The target was the bacterial UPF0434 protein BRADO0313.

Target sequence: MNAPLERPANSVDPKLLEILVCPMTKGPLEYDAARQELISRSAKLAYPIRDGIPIMLPEEARKID

Starting binder, a nanobody numbered sequentially along its chain: EVQLVESGGGVVQPGGSLRLSCVASRISIKDDAIAWYRQTPGNQRDWLATIATNDRKAYADSVKGRFTVSRDNAKNTVYLQMNSLRPEDTALYYCRDFYRAYWGQGTLVTVSS

Modelled complex:
Amino acid sequence: MNAPLERPANSVDPKLLEILVCPMTKGPLEYDAARQELISRSAKLAYPIRDGIPIMLPEEARKID
Amino acid sequence: EVQLVESGGGVVQPGGSLRLSCVASRISIKDDAIAWYRQTPGNQRDWLATIATNDRKAYADSVKGRFTVSRDNAKNTVYLQMNSLRPEDTALYYCRDFYRAYWGQGTLVTVSS
Repeated sequence: MNAPLERPANSVDPKLLEILVCPMTKGPLEYDAARQELISRSAKLAYPIRDGIPIMLPEEARKID
Repeated sequence: EVQLVESGGGVVQPGGSLRLSCVASRISIKDDAIAWYRQTPGNQRDWLATIATNDRKAYADSVKGRFTVSRDNAKNTVYLQMNSLRPEDTALYYCRDFYRAYWGQGTLVTVSS
């Protein structure tokens, strides 16, 4: 009985988040835990996080605005 | 096409060291964020370390102080130096290119006496 209690589903290590930038603009990203997204305000894109792994592809991103 | 190929895995004793390599093709690693993950059976892949542009580096708490990520731009290769290895470090180790969303095939590390 070894449930992964130390890591919630779709959680991302904050230290990884600090180092990643938007691939389109090189601008900062905001973490949206409720949606499991990394938001690039400068690119108007929300990159999905799947199984705790960021998917930093513009074609997979949700458009904002 | 972009490829990432991991190597350097093997069997080591507890307390030992290994250096893993991730060789990239068709991209320049200096313009990318390359990460190391590992996976044990039945579990999700765990993030370990990332090296990004300008040699910015980040480490998960479980490996900070024991693992070091680095790169050699001339060889288009990212390394993971693993020291003070423990049995719980036994896993399949992957590198990942965040900006093109590629994974390598993985290299197996076994830490056992």

All structures and binding effects described here were computed, and none was measured.

## Candidate 1: Positions 50, 56 and 100

Thr50Gln and Arg56Gly in CDR2, with Arg100Thr in CDR3, made predicted binding much weaker than that of the starting design, which remained the incumbent. Thr50 had rested against the target's helical Leu16 and Ile19, Arg56 had also covered Ile19, and Arg100 had only grazed target Leu57. The candidate could not be placed reliably. A longer polar group and a lost side chain may have spoiled the fit to this hydrophobic patch, but their effects could not be separated.

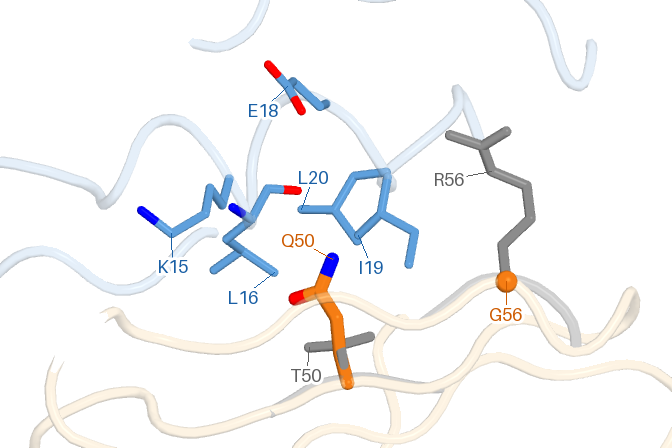
Thr50Gln and Arg56Gly laid onto the earlier pose near target Leu16, Ile19 and Leu20, with old side chains gray, new ones orange and target residues blue. Only one of the repeated predictions is pictured each time, with dashes for its possible hydrogen bonds; the description keeps to bonds found in a majority of the models.

## Candidate 2: Position 57

Lys57Ile in CDR2 left computed binding about the same, so the incumbent stayed. Both side chains only brushed target Ile19, giving the new hydrophobic group little to cover. Elsewhere, binder Gln44 met target Asp51 and binder Arg56 hydrogen-bonded to the backbone of target Glu18, without evident benefit.

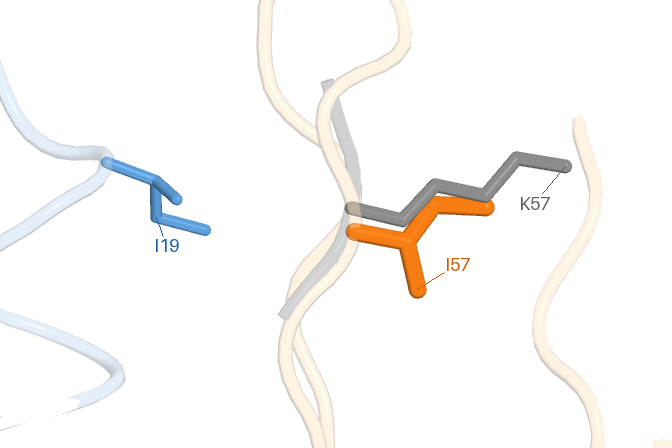
Lys57Ile beside target Ile19.

## Candidate 3: Position 57

With Lys57Thr, the candidate ranked level with the incumbent and was not kept. Threonine made the same glancing contact with target Ile19. Charged, hydrophobic and small polar residues had now performed alike here, as might be expected at the rim of an interface.

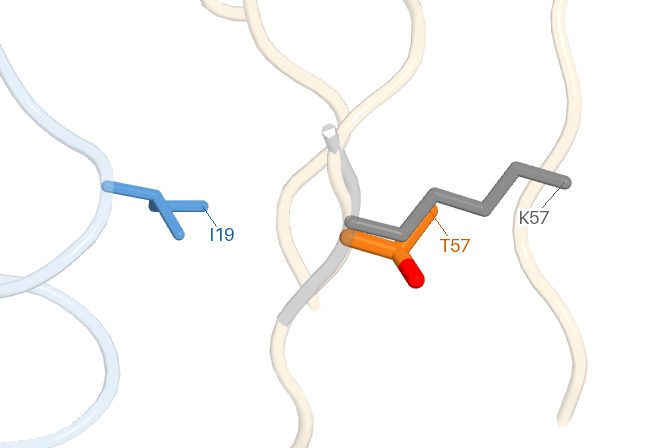
Lys57Thr beside target Ile19.

## Candidate 4: Positions 33 and 58

Computed binding went down sharply with Ala33Ile in CDR1 and Ala58Trp in CDR2, and the pair was discarded. Ala33 had just reached target Leu20, while Ala58 had sat against target Ile19. No dependable binding arrangement emerged. Where a methyl group already meets the target, an indole ring may not fit, although the branched isoleucine could also have been responsible.

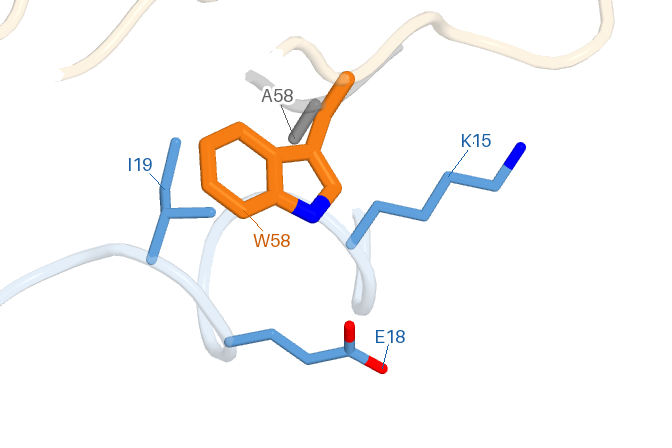
Ala58Trp with target Lys15, Glu18 and Ile19.

## Candidate 5: Positions 50 and 101

The candidate carrying Thr50Ile in CDR2 and Ala101Gly in CDR3 was predicted to bind more tightly and became the incumbent. Ile50 kept threonine's contacts with target Leu16 and Ile19. Isoleucine preserves the branched shape while replacing the hydroxyl with hydrocarbon, which plausibly suited these nonpolar neighbors. Gly101 largely gave up alanine's contact with target Leu57, and binder Arg56 gained hydrogen bonds to the backbone of target Glu18 and Ile19. Either substitution could have supplied the gain.

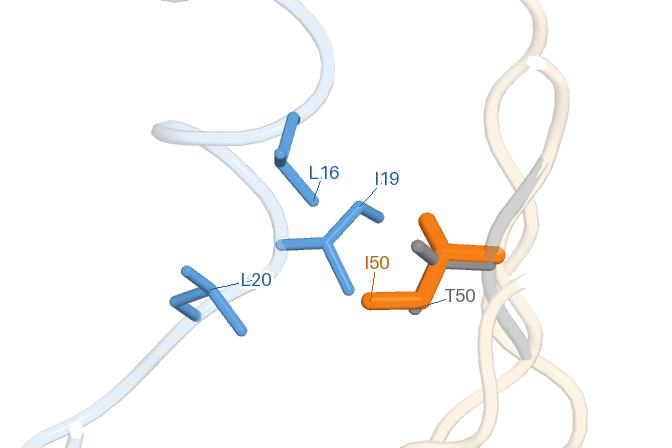
Thr50Ile with target Leu16, Ile19 and Leu20.

## Candidate 6: Position 33

Ala33Leu produced no clear change in predicted binding and was set aside. The longer side chain made full contact with target Leu20, and binder Tyr99 reached target Lys26. However, binder Arg56 and Tyr99 lost their hydrogen bonds to the backbone of target Ile19 and Val21, respectively. The gains and losses may have canceled.

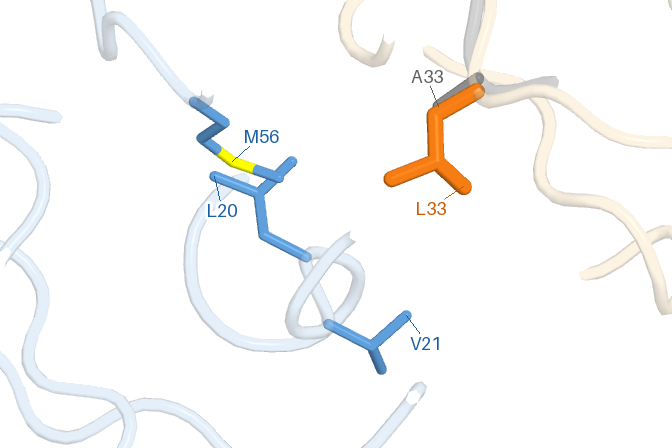
Ala33Leu with target Leu20, Val21 and Met56.

## Candidate 7: Position 98

Phe98Trp in CDR3 ranked far lower, leaving the incumbent in place. Phenylalanine had lain against target Leu16, Leu20 and Pro54. Tryptophan retained these partners and added target Met56, while framework Trp47 lost contact with target Lys15. The contacts hardly explained so large a drop, though the bigger ring may have crowded the site.

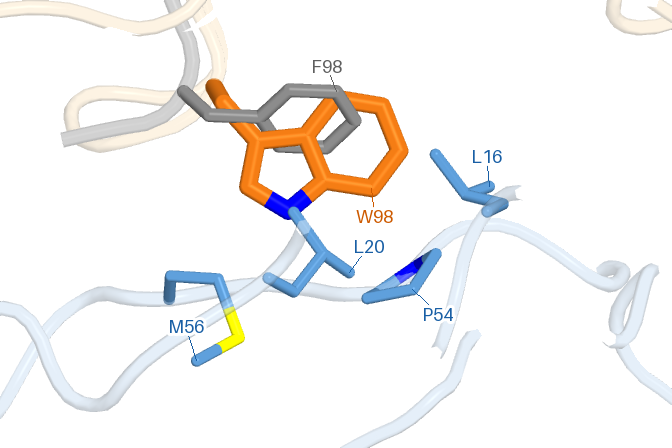
Phe98Trp among target Leu16, Leu20, Pro54 and Met56.

## Candidate 8: Positions 96 and 99

Together, Arg96Phe and Tyr99Phe in CDR3 left predicted binding essentially unchanged, and neither was retained. Phe96 still lay against target Ile53 but could not reproduce arginine's hydrogen bond to the backbone of target Pro54. Phe99 kept target Pro23 while losing Met56 and the hydrogen bond to the Val21 backbone. Binder Ile50 gained contact with target Leu20, which perhaps offset some of these losses.

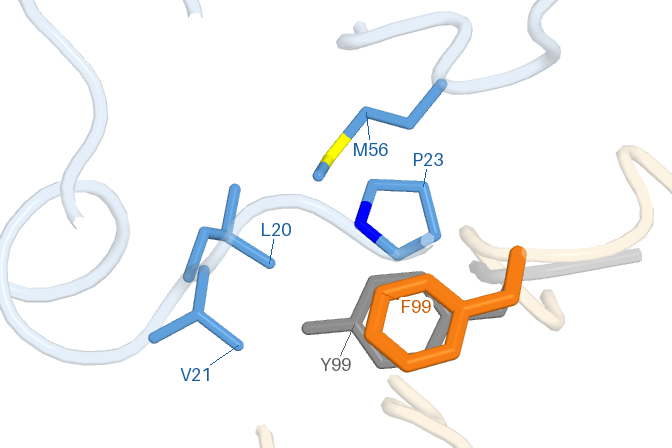
Tyr99Phe with target Leu20, Val21, Pro23 and Met56.

## Candidate 9: Position 98

Predicted binding was far weaker with Phe98Arg, which was rejected. Arginine abandoned target Leu16, Leu20 and Pro54 and only skimmed Met56. Binder Tyr99 lost its contact with that methionine and its hydrogen bond to target Val21, and binder Arg56 lost its bond to target Ile19. A long, charged side chain was probably hard to accommodate on this nonpolar surface and may have disturbed its neighbors.

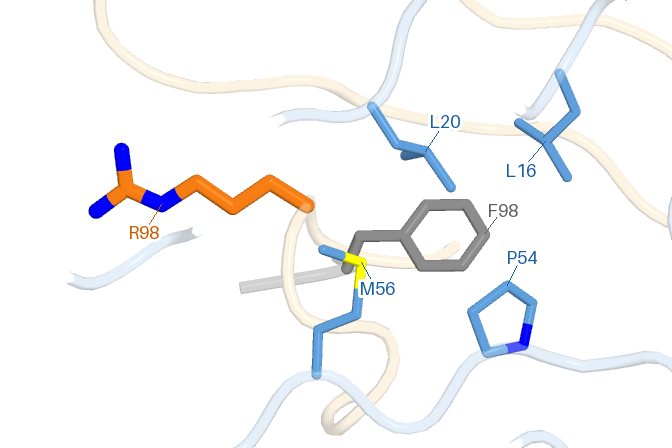
Phe98Arg with target Leu16, Leu20, Pro54 and Met56.

## Candidate 10: Positions 33, 59 and 101

Combining Ala33Gly, Tyr59Trp in CDR2 and Gly101Leu sent computed binding down, so the incumbent stood. Gly33 lost even the faint contact with target Leu20, and Trp59, like tyrosine, scarcely reached target Lys15. Leu101 settled against target Ile55 and Leu57, a reasonable hydrophobic match that did not rescue the combination. Changing glycines also alters backbone flexibility, but the source of the loss remained unclear.

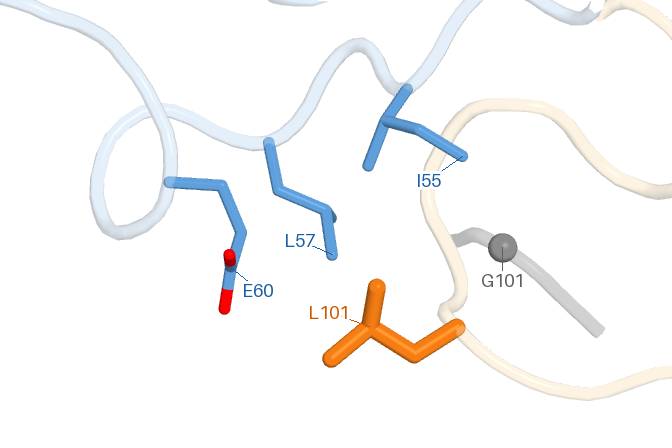
Gly101Leu with target Ile55, Leu57 and Glu60.

## Candidate 11: Positions 58 and 99

With Ala58Val and Tyr99Trp, the binder was predicted to bind more weakly, and both were dropped. Ala58 had touched target Lys15 and Ile19, whereas valine kept only Lys15. Trp99 lay against target Pro23 and Lys26 but gave up Met56 and the Val21 hydrogen bond. Binder Ala52 gained contact with target Ile19, while Arg56 lost its hydrogen bonds to the target helix. The added bulk may have shifted the loops from their earlier fit.

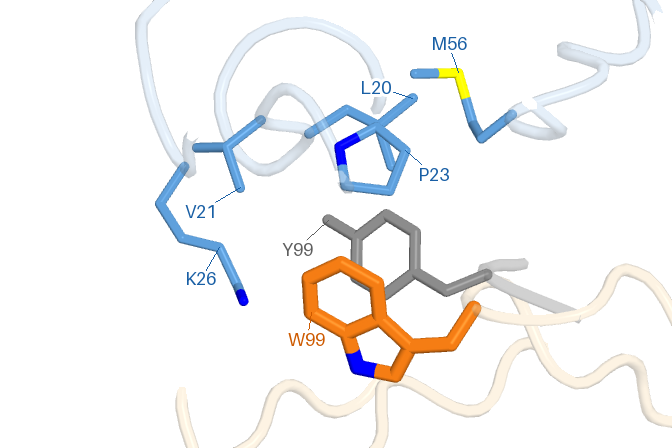
Tyr99Trp with target Leu20, Val21, Pro23, Lys26 and Met56.

## Candidate 12: Positions 50, 96 and 98

Ile50Met, Arg96Trp and Phe98Tyr ranked about even with the incumbent and did not replace it. Flexible Met50 added target Leu20 to its partners. Trp96, which like arginine has a side-chain donor, preserved the hydrogen bond to target Pro54 and added contact with Ile55. Tyr98 traded target Leu16 for Met56, with which it formed a backbone-to-backbone hydrogen bond. Binder Arg56, however, lost its bonds to the target helix, and the broader contact brought no net predicted benefit.

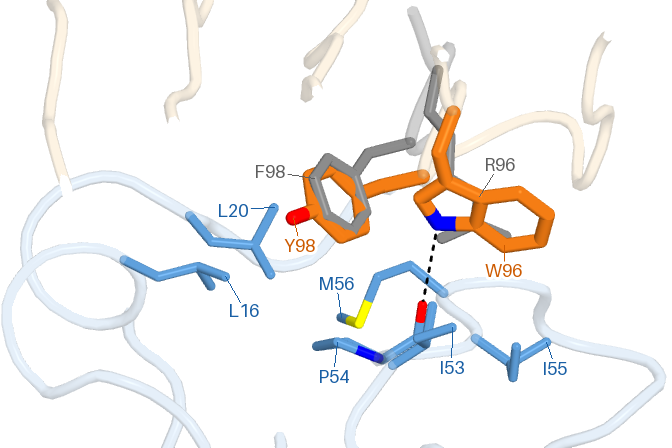
Phe98Tyr and Arg96Trp with target Leu16, Leu20, Ile53, Pro54, Ile55 and Met56.

## Candidate 13: Positions 98 and 99

Phe98Asn with Tyr99Gly gave weaker predicted binding, and the incumbent was kept. Of phenylalanine's target partners, Asn98 retained only Leu20. Gly99 lost target Pro23 and the Val21 hydrogen bond, merely grazing Met56 and Leu57, and binder Arg56 lost its bond to target Ile19. Removing both rings probably left too much hydrophobic surface uncovered.

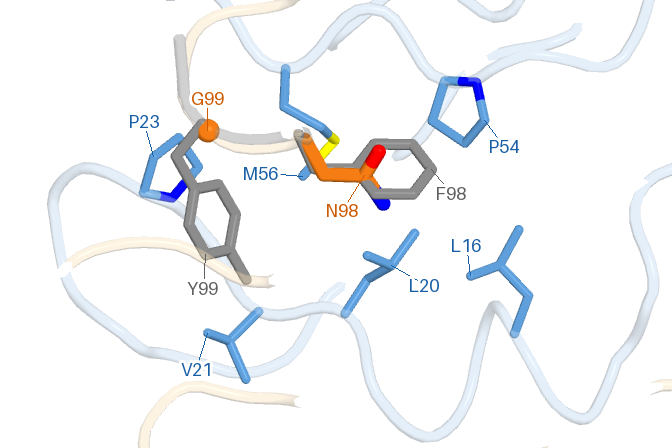
Phe98Asn and Tyr99Gly with target Leu16, Leu20, Val21, Pro23, Pro54 and Met56.

## Candidate 14: Position 98

Computed binding went up with Phe98Ser, and this candidate became the incumbent. Serine gave up the ring's contacts and only brushed target Leu20 and Met56. Meanwhile, binder Tyr99 gained close contact with target Leu20 and Val21. A small residue at 98 may have let the neighboring ring settle more fully onto the target. A side chain with extensive contacts had thus proved dispensable.

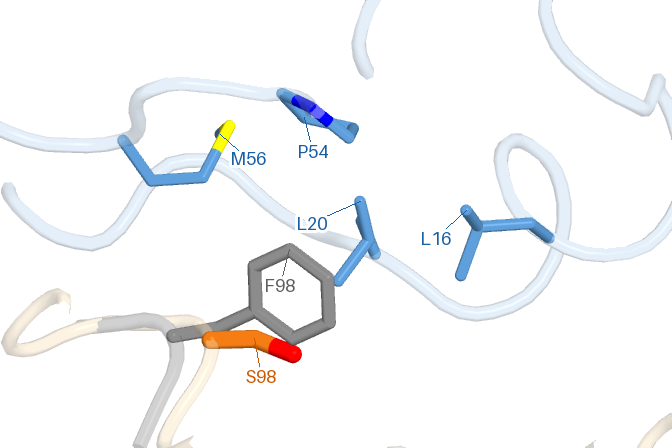
Phe98Ser with target Leu16, Leu20, Pro54 and Met56.

## Candidate 15: Positions 57 and 100

Lys57Ile together with Arg100Lys ranked higher, and both were carried forward. Before and after, binder position 57 only grazed target Ile19, and position 100 only grazed target Leu57, so the contacts did not explain the gain. Lys57Ile alone had been neutral in the starting design, but the changed background prevented assigning the credit to Arg100Lys.

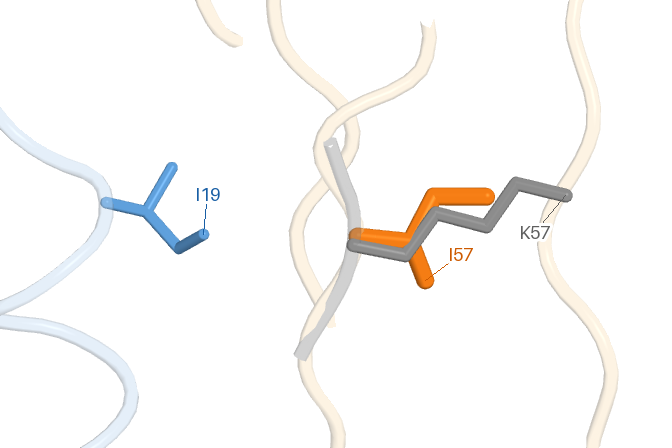
Lys57Ile next to target Ile19.

## Candidate 16: Positions 50, 57 and 101

Ile50Thr, Ile57Thr and Gly101Ala made predicted binding much weaker, and none was kept. Thr50 still met target Leu16 and Ile19, Thr57 remained peripheral, and Ala101 regained target Leu57. Binder Ala52 gained contact with target Ile19, but Arg56 lost its hydrogen bond to that residue. Because this candidate undid the substitutions of candidate 5, it supported the value of Ile50 and Gly101 as a pair, although Thr57 may have contributed to the drop.

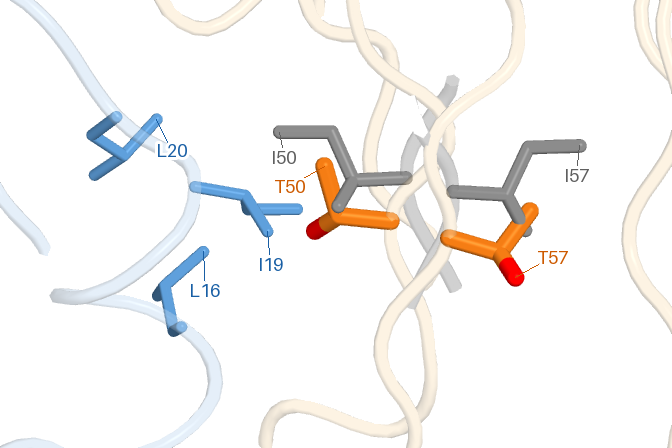
Ile50Thr and Ile57Thr with target Leu16, Ile19 and Leu20.

## Candidate 17: Position 99

On its own, Tyr99Phe ranked lower and was not adopted. Phenylalanine kept target Val21, Pro23 and Met56 and gained Lys26, but lost Leu20 and the hydrogen bond to the Val21 backbone. In this background, either the hydroxyl or the coverage of Leu20 seems to have mattered.

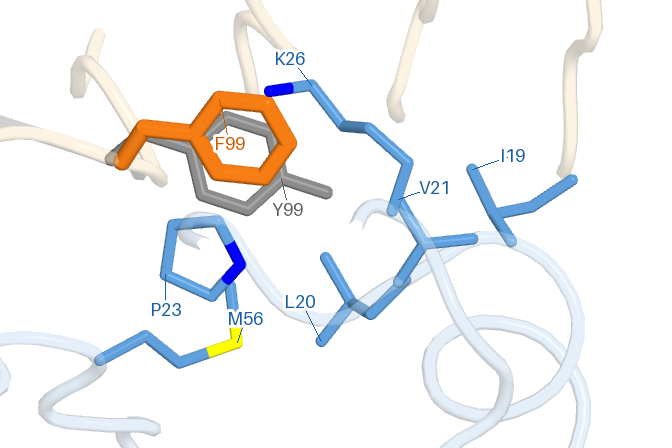
Tyr99Phe with target Ile19, Leu20, Val21, Pro23, Lys26 and Met56.

## Candidate 18: Positions 58, 99 and 100

Computed binding fell steeply with Ala58Tyr, Tyr99Trp and Lys100Ile, so the incumbent remained. Ala58 had fitted against target Lys15 and Ile19, Tyr99 had covered the target loop around Val21, and Lys100 had been marginal. The candidate's position on the target was too uncertain to read new contacts. Crowding at 58 or 99 would be consistent with candidates 4 and 11, though neither position was isolated.

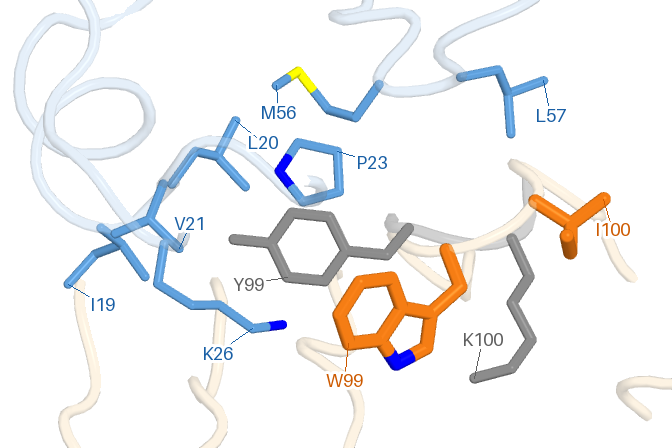
Tyr99Trp and Lys100Ile laid onto the earlier pose near target Leu20, Val21, Pro23, Met56 and Leu57.

## Candidate 19: Positions 33, 54 and 99

Ala33Leu, Asn54Pro in CDR2 and Tyr99Phe were together predicted to bind more tightly, giving a new incumbent. Phe99 again lay against target Val21, Pro23, Lys26 and Met56, without Leu20 or the hydrogen bond. This time Leu33 covered target Leu20, possibly making up for that loss. Binder position 54 had no persistent target contact before or after, though proline may have stiffened CDR2. Ala33Leu alone had been neutral and Tyr99Phe alone unfavorable, so the gain could reflect their cooperation, the proline, or both.

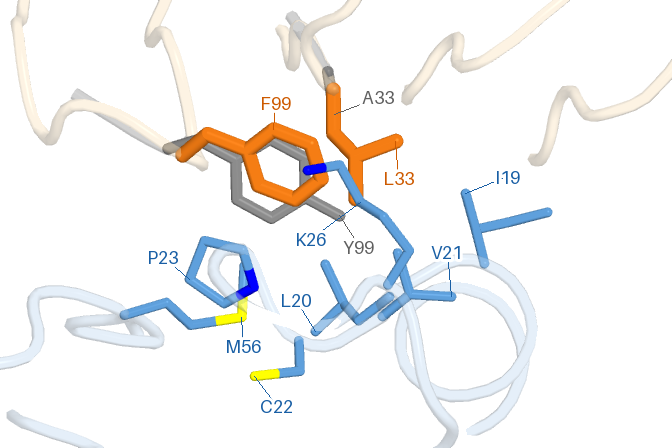
Tyr99Phe and Ala33Leu with target Ile19, Leu20, Val21, Cys22, Pro23, Lys26 and Met56.

## The resulting design and the target's preferences

Candidate 19 was the best overall, with a confidently modeled interface and far stronger predicted binding than the start. It carried Ala33Leu, Thr50Ile, Asn54Pro, Lys57Ile, Phe98Ser, Tyr99Phe, Arg100Lys and Ala101Gly.

Final sequence: EVQLVESGGGVVQPGGSLRLSCVASRISIKDDLIAWYRQTPGNQRDWLAIIATPDRIAYADSVKGRFTVSRDNAKNTVYLQMNSLRPEDTALYYCRDSFKGYWGQGTLVTVSS

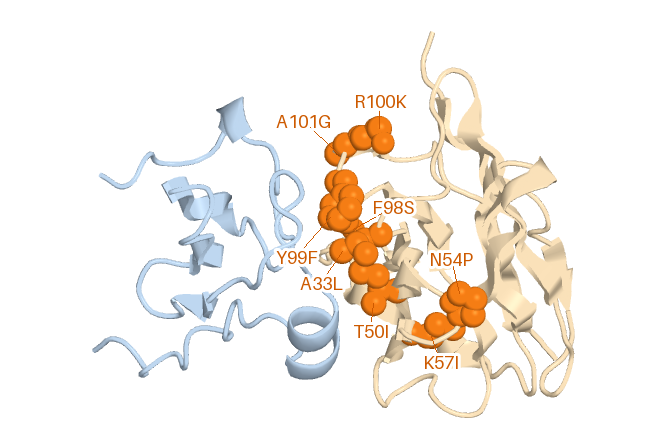
The whole final complex, with the target pale blue, the binder pale orange and side chains that differ from the start as orange spheres.

The predictions favored close nonpolar coverage of target Leu16, Ile19 and Leu20, supplied by binder Ile50, a small Ala58 and Leu33. At binder position 99 they favored a ring against target Val21, Pro23 and Met56: tyrosine, or phenylalanine when accompanied by Leu33 and Pro54. Beside it, a small serine was preferred at 98, and glycine at 101 succeeded in company with Ile50.

Binder Arg56 and Arg96 combined side-chain contact with hydrogen bonds to the backbone of target Ile19 and Pro54, respectively, although aromatics at 96 were tolerated in combinations. In the framework, Trp47 lay against target Asp13, Lys15 and Leu16, Trp103 met Ile53, Gln44 hydrogen-bonded to Asp51, and Asp61 formed a salt bridge with Lys15. These framework residues were never varied, so their importance remained untested.

The predictions argued most directly against tryptophan or arginine at 98. Larger residues at 58, and tryptophan or glycine at 99, appeared only in combinations that ranked lower. Overall, the predictions favored moderately sized hydrophobic side chains that left their neighbors room, and added bulk or contact alone was no reliable guide.